The target is prephenate dehydrogenase from Planctobacterium marinum, possibly just one domain of it. The site is a mostly helical surface, with a hydrophobic patch bordered by polar side chains and a loop.

Target sequence: MDAVLEKLNENLQVLYRRAVDADSALDQLSSQGKAKHKAIFPADAGFTVTSERFAPYIAELSNDISDMQAMGAEADKTAALSAVVKKMESLFVTLAQFKGVLAES

Starting nanobody: EVQLVESGGGLVQPGGSLRLSCAASGVTGPVFLSGWFRQAPGKGREFVATHSTSGSSSRTNYADSVKGRFTISRDNAGNSVYLQMNSLRAEDTAVYYCLFLLRSRGKSPGNFQYWGQGTQVTVSS

In silico complex, binder last:
Amino acid sequence: MDAVLEKLNENLQVLYRRAVDADSALDQLSSQGKAKHKAIFPADAGFTVTSERFAPYIAELSNDISDMQAMGAEADKTAALSAVVKKMESLFVTLAQFKGVLAES
Amino acid sequence: EVQLVESGGGLVQPGGSLRLSCAASGVTGPVFLSGWFRQAPGKGREFVATHSTSGSSSRTNYADSVKGRFTISRDNAGNSVYLQMNSLRAEDTAVYYCLFLLRSRGKSPGNFQYWGQGTQVTVSS
């Protein structure tokens, strides 16, 4: 469990840094009139937040890891871990796609 | 060292108002996001509101259950974030936690997220 939590926190730091850069790029596009007002993930993507920026999704993921860490030993951590991993994967994929779009412009 | 202290919780009747404060000390860089989460008895901690800034613009985001009743704001000069809670309902009873995500400028992996200890809000007649 400690090794798993350490890996999750490492991945969260990577996602966080990419989210900071991506949100800055989105702000730049918005200031130029080039941004669309569209949520990063749809409401059915498993996130509780809905936002046009990455930061609130990072905050939700941070909370999910903290909640999982606070669960008792007898709790079903497998489902919580699976949900966190799915959210991390979605963020990694979407951030990579967004960065690819920026590089083509 | 960054420390967050929540205050402003308490007992209030349905329909009442409270204002939560979260004072951050030791913050020496820009903040990427600050926000509020809450945990009701026997439940997981859930998103309530976030405030993020980029350049001169800011953005707020609210859980559907609190939209129109709660307002998040931030004091740029004091590194504080606030949650104004109006038209409170029994379902708002929870421990409220503040969160700060700092903008990293270095390559050091140092801690970028900070949580407060929580403040109790109880809505009961």

Structures and outcomes alike come from computation, not from experiment. Numbering is sequential along each chain rather than by an antibody scheme. Every swap is made in the binder, on the best design so far, called the baseline.

## Round 1

Would Leu101Ile with Arg105Ser, both in the CDR3 loop, change predicted binding?

Result: Yes, it is stronger, and both swaps enter the baseline. Ile101 keeps leucine's packing on target Ile58 and Ala59 and adds Tyr16, so its earlier branch point may fit this patch better. Neither residue at 105 makes steady contact, though that swap could still contribute.

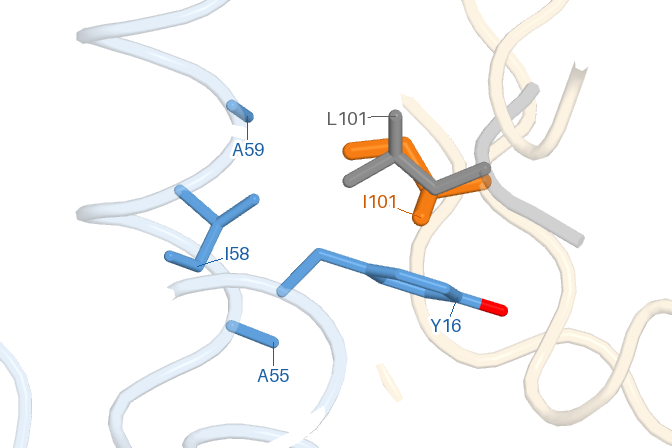
Leu101Ile beside target Tyr16, Ile58 and Ala59, with the old side chain gray, the new one orange and the target blue. Each close-up shows one of several predicted models, with close polar atoms joined by dashes; the description keeps to bonds found in a majority of the models.

## Round 2

Is Phe32Met in CDR1 with Gly110Thr in CDR3 predicted to enhance affinity, reduce it or leave it alone?

Result: Sharply affinity-reducing in the model. Phe32 packs on target Ala19, Val20, Asp23 and Ala55, while Gly110 only grazes Gln13. The variant has no reliable pose; flexible methionine may replace a flat ring poorly, or threonine may strain the loop.

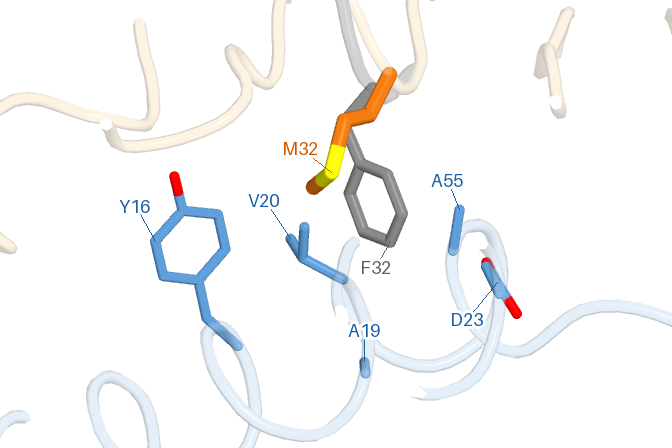
Phe32Met, overlaid on the baseline pose, near target Ala19, Val20, Asp23 and Ala55.

## Round 3

Does Ile101Ala with Arg103Lys, both in CDR3, raise predicted binding?

Result: It doesn't; it lowers it greatly. Ala101 touches target Tyr16 but loses Ile58 and Ala59, and Lys103 gives up arginine's glancing contacts. The binder shifts, taking its Phe32 off target Ala19, Val20 and Asp23. Alanine probably leaves the hydrophobic patch underfilled.

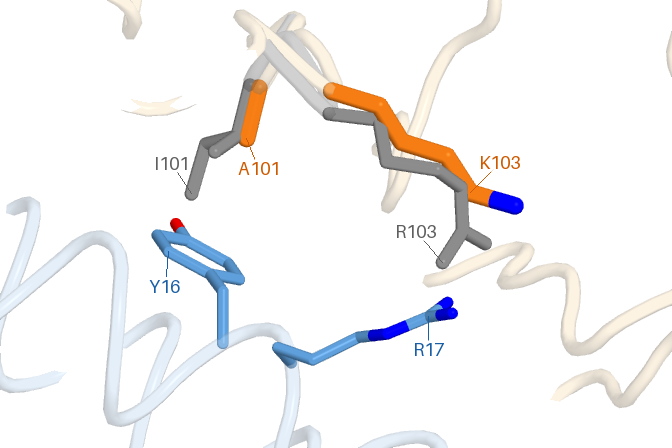
Ile101Ala and Arg103Lys near target Tyr16 and Arg17, with the old binder overlaid on the new pose.

## Round 4

Would Phe32Tyr with Leu102Met in CDR3 be worth keeping?

Result: No, predicted binding declines steeply. No credible pose replaces the one where Phe32 packs on the target and Leu102's backbone hydrogen-bonds to target Tyr16. Tyrosine's hydroxyl may be awkward to bury here, but methionine could also be responsible.

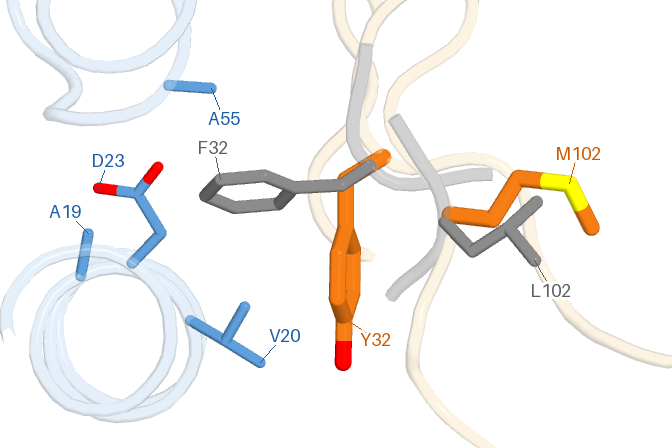
Phe32Tyr and Leu102Met, overlaid on the baseline pose, near target Ala19, Val20, Asp23 and Ala55.

## Round 5

Which label fits Gly29Glu in CDR1 with Ser104Leu in CDR3: beneficial, detrimental or neutral?

Result: Beneficial for predicted binding, so both join the baseline. Ser104 only brushes target Tyr16, whereas Leu104 makes a backbone hydrogen bond to it, and binder Gly106 gains one to target Arg17. This suggests a better-seated loop. Position 29 makes no steady contact either way, leaving its share unknown.

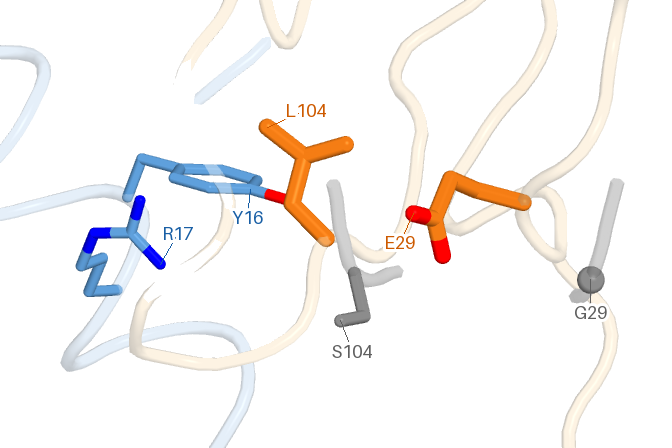
Ser104Leu and Gly29Glu, with target Tyr16 and Arg17.

## Round 6

Would Phe32Lys with Leu33Met, both in CDR1, alter predicted binding?

Result: Yes, it is much weaker. Of Phe32's five target partners, Lys32 keeps only Tyr16, and Met33 loses leucine's Ala55 and Pro56. The pose shifts, costing framework Arg45 hydrogen bonds to target Asn63, Ser66 and Asp67. A charged chain probably suits this largely nonpolar patch poorly.

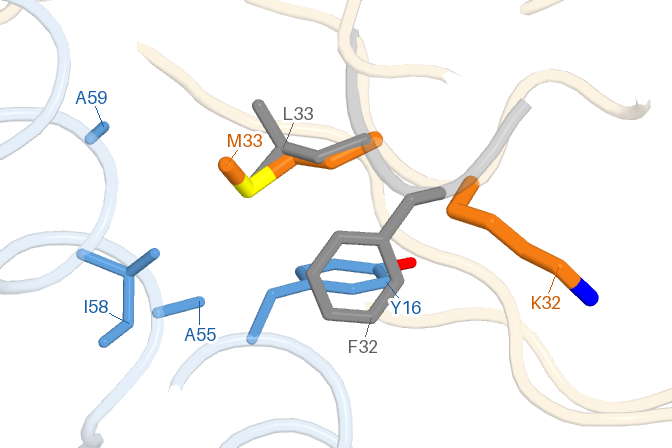
Phe32Lys and Leu33Met near target Tyr16, Ala55, Ile58 and Ala59, with the old binder overlaid on the new pose.

## Round 7

How should Arg59Asn in CDR2 with Gln113Trp in CDR3 be classed for affinity?

Result: Strongly affinity-reducing, by prediction. Binder Arg59 forms a salt bridge with target Asp27, and Gln113 hydrogen-bonds to target Ser62. The variant cannot be placed with confidence, perhaps because asparagine lacks the charge or tryptophan crowds a polar contact.

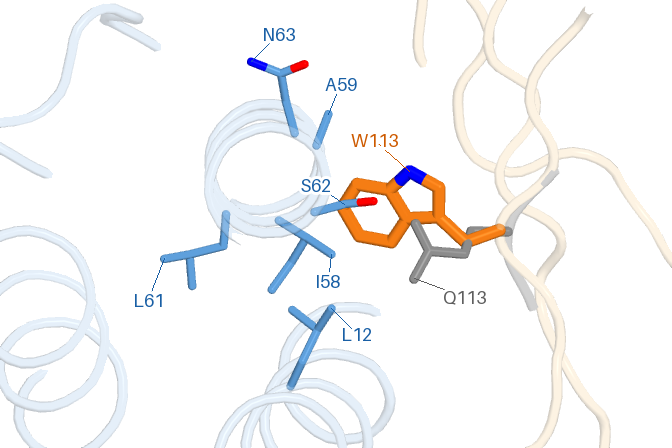
Gln113Trp, overlaid on the baseline pose, near target Leu12, Ile58, Ser62 and Asn63.

## Round 8

Does Phe32Tyr with Leu33Asn raise predicted binding?

Result: It doesn't; it falls a long way. The binder adopts a different pose, with Tyr32 on target Val49, away from phenylalanine's patch. Asn33 retains target Ala59 but loses Ala55 and Pro56. Added polarity plausibly unsettles this hydrophobic pair.

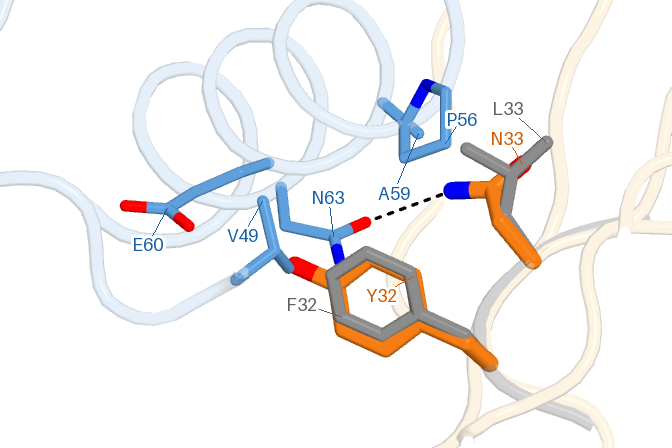
Phe32Tyr and Leu33Asn near target Val49, Pro56 and Ala59, with the old binder overlaid on the new pose.

## Round 9

Are Leu99Tyr and Ser105Leu, both in CDR3, worth adopting?

Result: No, expected binding drops heavily. In the baseline, Leu99 packs on target Ala59 and Ser105's backbone now bonds to target Arg17. The variant's pose is uncertain, so a ring too large for position 99 is only one possible cause.

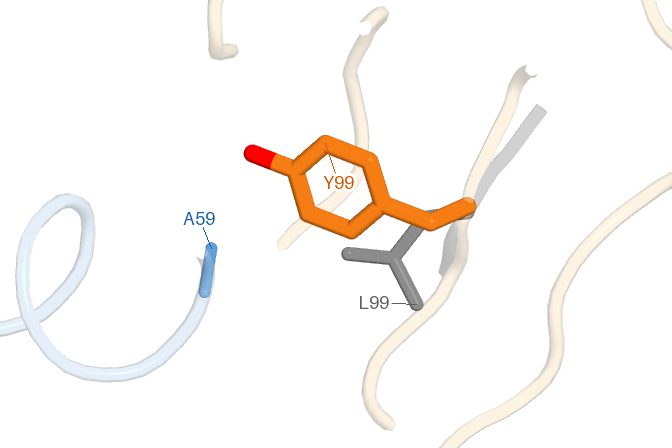
Leu99Tyr beside target Ala59.

## Round 10

Is Arg59Thr with Leu102Ile beneficial, detrimental or neutral?

Result: Detrimental to predicted binding. Thr59 trades the salt bridge to target Asp27 for a hydrogen bond, and Ile102 loses the backbone bond to target Tyr16. The pose shifts, and binder Phe32 leaves target Ala19, Asp23 and Ala55. Either swap might loosen the binder's hold.

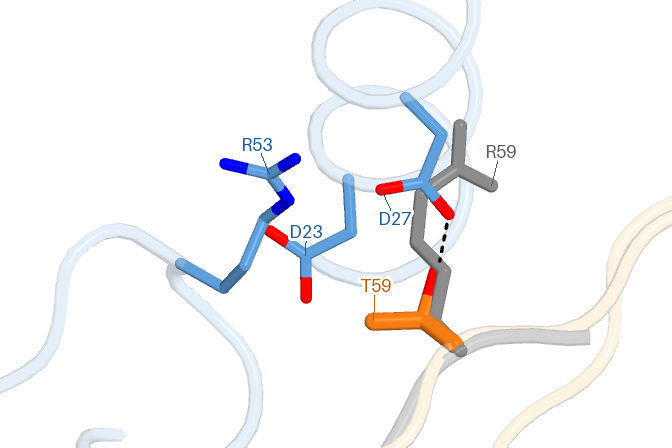
Arg59Thr near target Asp23, Asp27 and Arg53, with the old binder overlaid on the new pose.

## Round 11

Would Ser54Leu in CDR2 with Leu102Tyr bind any differently from the baseline?

Result: Yes, more weakly in the model. Ser54 hydrogen-bonds to target Asp27, while Leu54 instead packs on Asp23. Tyr102 keeps the backbone bond to target Tyr16. The likelier cost is replacing a hydroxyl with hydrocarbon beside two acidic side chains.

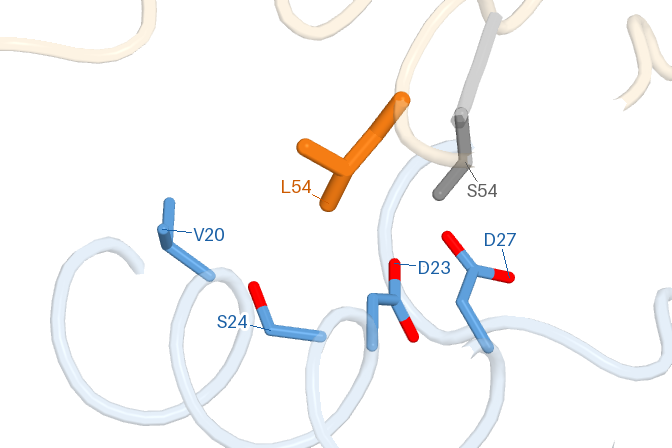
Ser54Leu near target Val20, Asp23, Ser24 and Asp27.

## Round 12

Do Ser105Gly and Phe112Arg, both in CDR3, enhance affinity, reduce it or neither?

Result: They greatly reduce predicted affinity. Phe112 packs on target Leu12, Gln13 and Tyr16, and Ser105's backbone holds target Arg17. No dependable pose emerges; arginine may be a poor substitute for the ring, and glycine may slacken the loop.

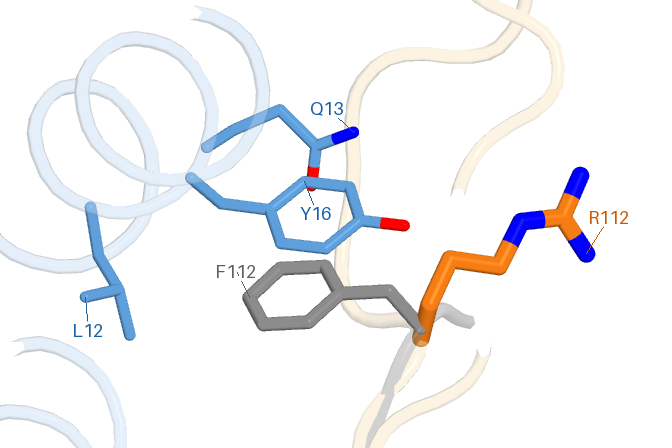
Phe112Arg, overlaid on the baseline pose, near target Leu12, Gln13 and Tyr16.

## Round 13

Does Phe32Leu with Leu104Ile raise predicted binding?

Result: It doesn't; it lowers it markedly. Both baseline residues touch target Tyr16, Phe32 by packing and Leu104 through its backbone, and the variant has no convincing pose. Leucine may cover too little at 32, or isoleucine may distort the loop.

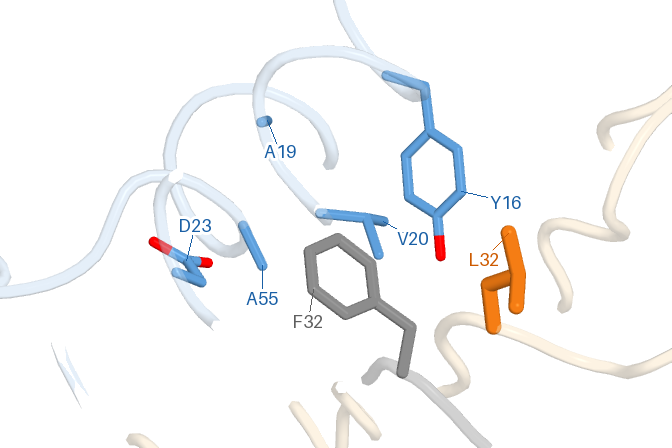
Phe32Leu near target Tyr16, Ala19, Val20, Asp23 and Ala55.

## Round 14

Would Phe32Leu with Leu99Trp be worth keeping?

Result: No, computed binding declines severely. Leu32 keeps none of phenylalanine's steady contacts. Trp99 still packs on target Ala59 and adds Ser62, but the pose shifts and binder Leu33 leaves target Pro56 and Ala59. Extra bulk at 99 may displace the binder as its grip at 32 weakens.

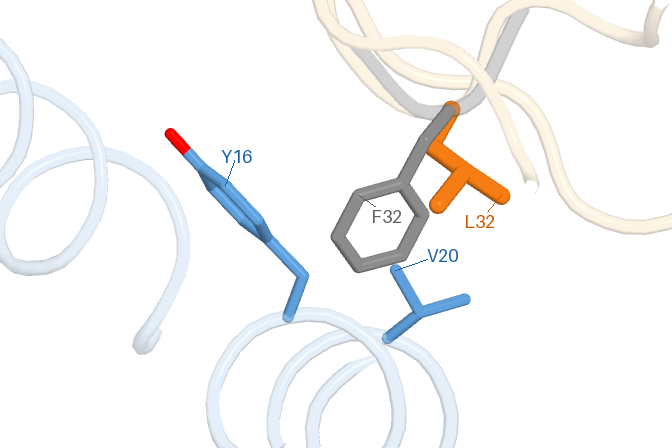
Phe32Leu near target Tyr16 and Val20, with the old binder overlaid on the new pose.

## Round 15

Is Ser105Asp with Phe112Leu helpful, harmful or neutral?

Result: Very harmful to predicted binding, with no trustworthy pose. Aspartate might be expected to suit target Arg17, but Ser105 contacts it through the backbone, which needs no charge. Leucine may also be too small to cover target Leu12, Gln13 and Tyr16 as Phe112 does.

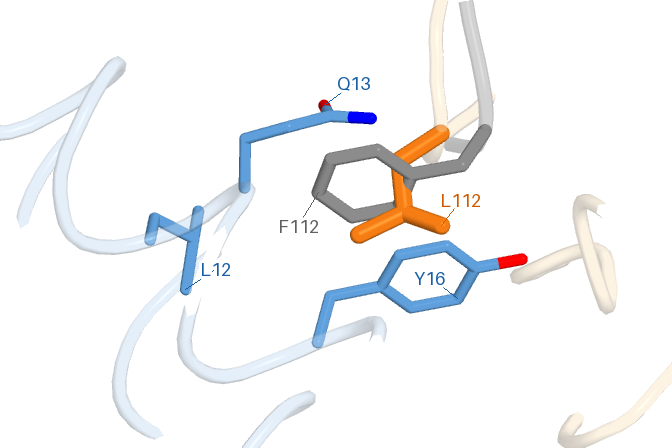
Phe112Leu, overlaid on the baseline pose, near target Leu12, Gln13 and Tyr16.

## Round 16

Would Phe32Trp with Gly106Ser in CDR3 change predicted binding?

Result: Yes, it is stronger, and both enter the baseline. Trp32 keeps target Tyr16, Ala19, Val20, Asp23 and Ala55 and adds Ile58. Ser106 only grazes target Arg17, losing glycine's backbone bond. The broader ring is the likelier source of the gain, though it is not tested alone.

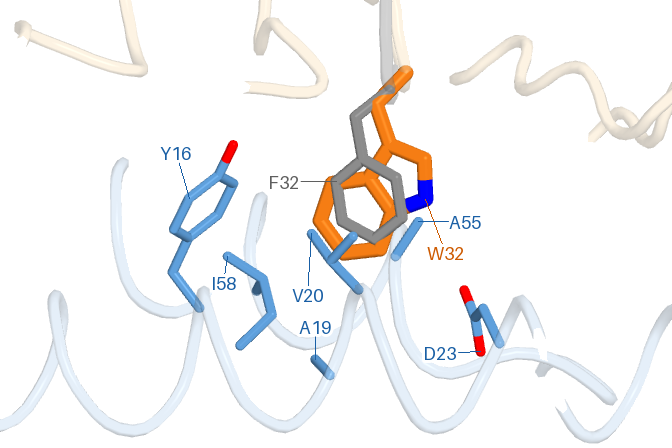
Phe32Trp near target Tyr16, Ala19, Val20, Asp23, Ala55 and Ile58.

## Round 17

How should Leu99Met with Leu104Tyr be classed for affinity?

Result: Heavily affinity-reducing, by prediction. Leu99 rests on target Ala59, and Leu104's backbone now bonds to both target Tyr16 and Arg17. The variant finds no reliable placement, so contacts cannot show which swap is responsible.

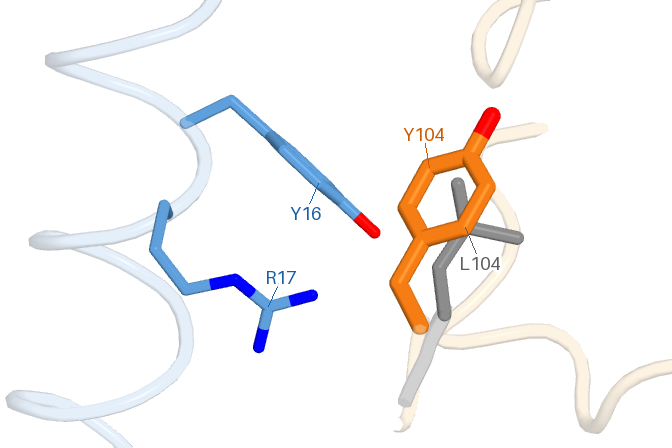
Leu104Tyr, overlaid on the baseline pose, near target Tyr16 and Arg17.

## Round 18

Does Leu99Tyr with Phe112Val raise predicted binding?

Result: It doesn't; it drops substantially, and the pose is uncertain. Tyrosine may crowd Leu99's spot on target Ala59, while valine probably cannot span target Leu12, Gln13 and Tyr16 as phenylalanine does.

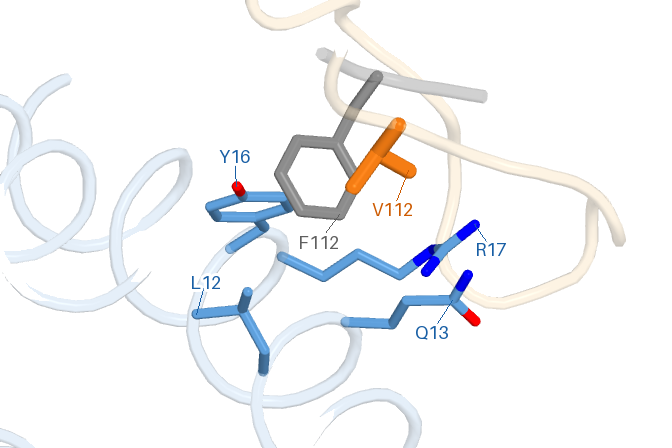
Phe112Val near target Leu12, Gln13, Tyr16 and Arg17.

## Round 19

Would Leu33Gly with Thr50Tyr in CDR2 be worth adopting?

Result: No, predicted binding falls far, with no well-defined pose. Glycine removes the side chain that packs on target Ala55, Pro56 and Ala59. Thr50 only skims target Pro56, and a ring there may fail to fill the gap or may clash.

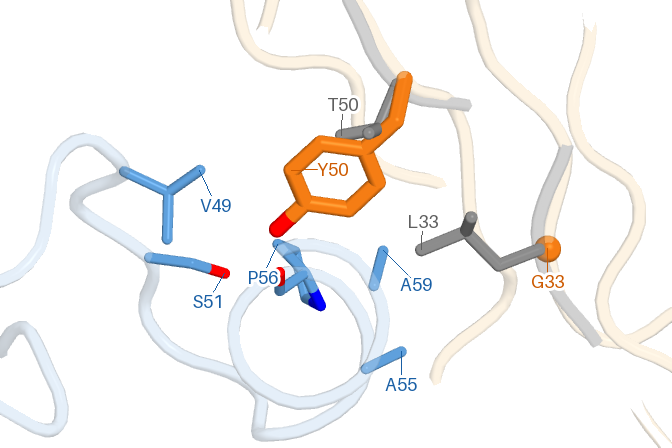
Leu33Gly and Thr50Tyr, overlaid on the baseline pose, near target Val49, Ala55, Pro56 and Ala59.

## What the target wants

The best design comes from round 16 and carries Gly29Glu, Phe32Trp, Leu101Ile, Ser104Leu, Arg105Ser and Gly106Ser. Its interface is modelled with confidence, and its predicted binding is far better than the starting design's.

Final sequence: EVQLVESGGGLVQPGGSLRLSCAASGVTEPVWLSGWFRQAPGKGREFVATHSTSGSSSRTNYADSVKGRFTISRDNAGNSVYLQMNSLRAEDTAVYYCLFILRLSSKSPGNFQYWGQGTQVTVSS

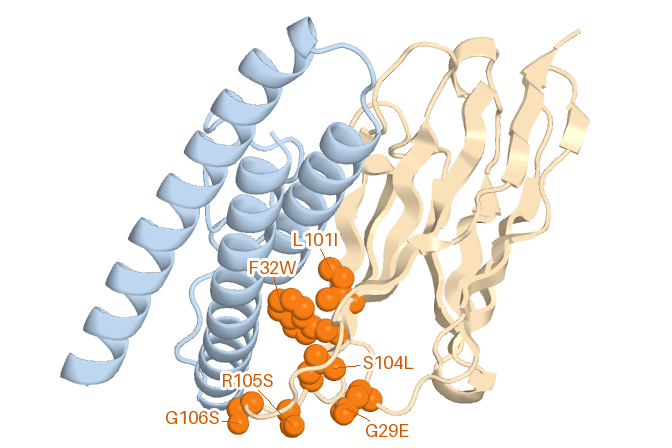
The final complex, with the target pale blue, the binder pale orange and the changed side chains as orange spheres.

Because swaps come in pairs, single-position preferences are inferences. The predictions favor close hydrophobic coverage of target Tyr16, Val20, Ala55 and Ala59. On the binder, that means tryptophan at 32, with phenylalanine next best, leucine at 33 and 99, isoleucine at 101 and phenylalanine at 112.

They also favor a CDR3 whose Leu102, Leu104 and Ser105 present backbone hydrogen bonds to target Tyr16 and Arg17. Around the edge, they favor polar partners: binder Ser54 for target Asp27, Gln113 for Ser62, and Arg45 for Asn63, Ser66 and Asp67. Binder Arg59 also seems worth keeping, although its salt bridge is with target Glu52 in the final model.

The predictions argue against shrinking the side chains at binder positions 32, 33, 101 and 112, adding charge or a hydroxyl at 32, placing rings at 99, and trading the polar edge contacts for hydrophobic bulk.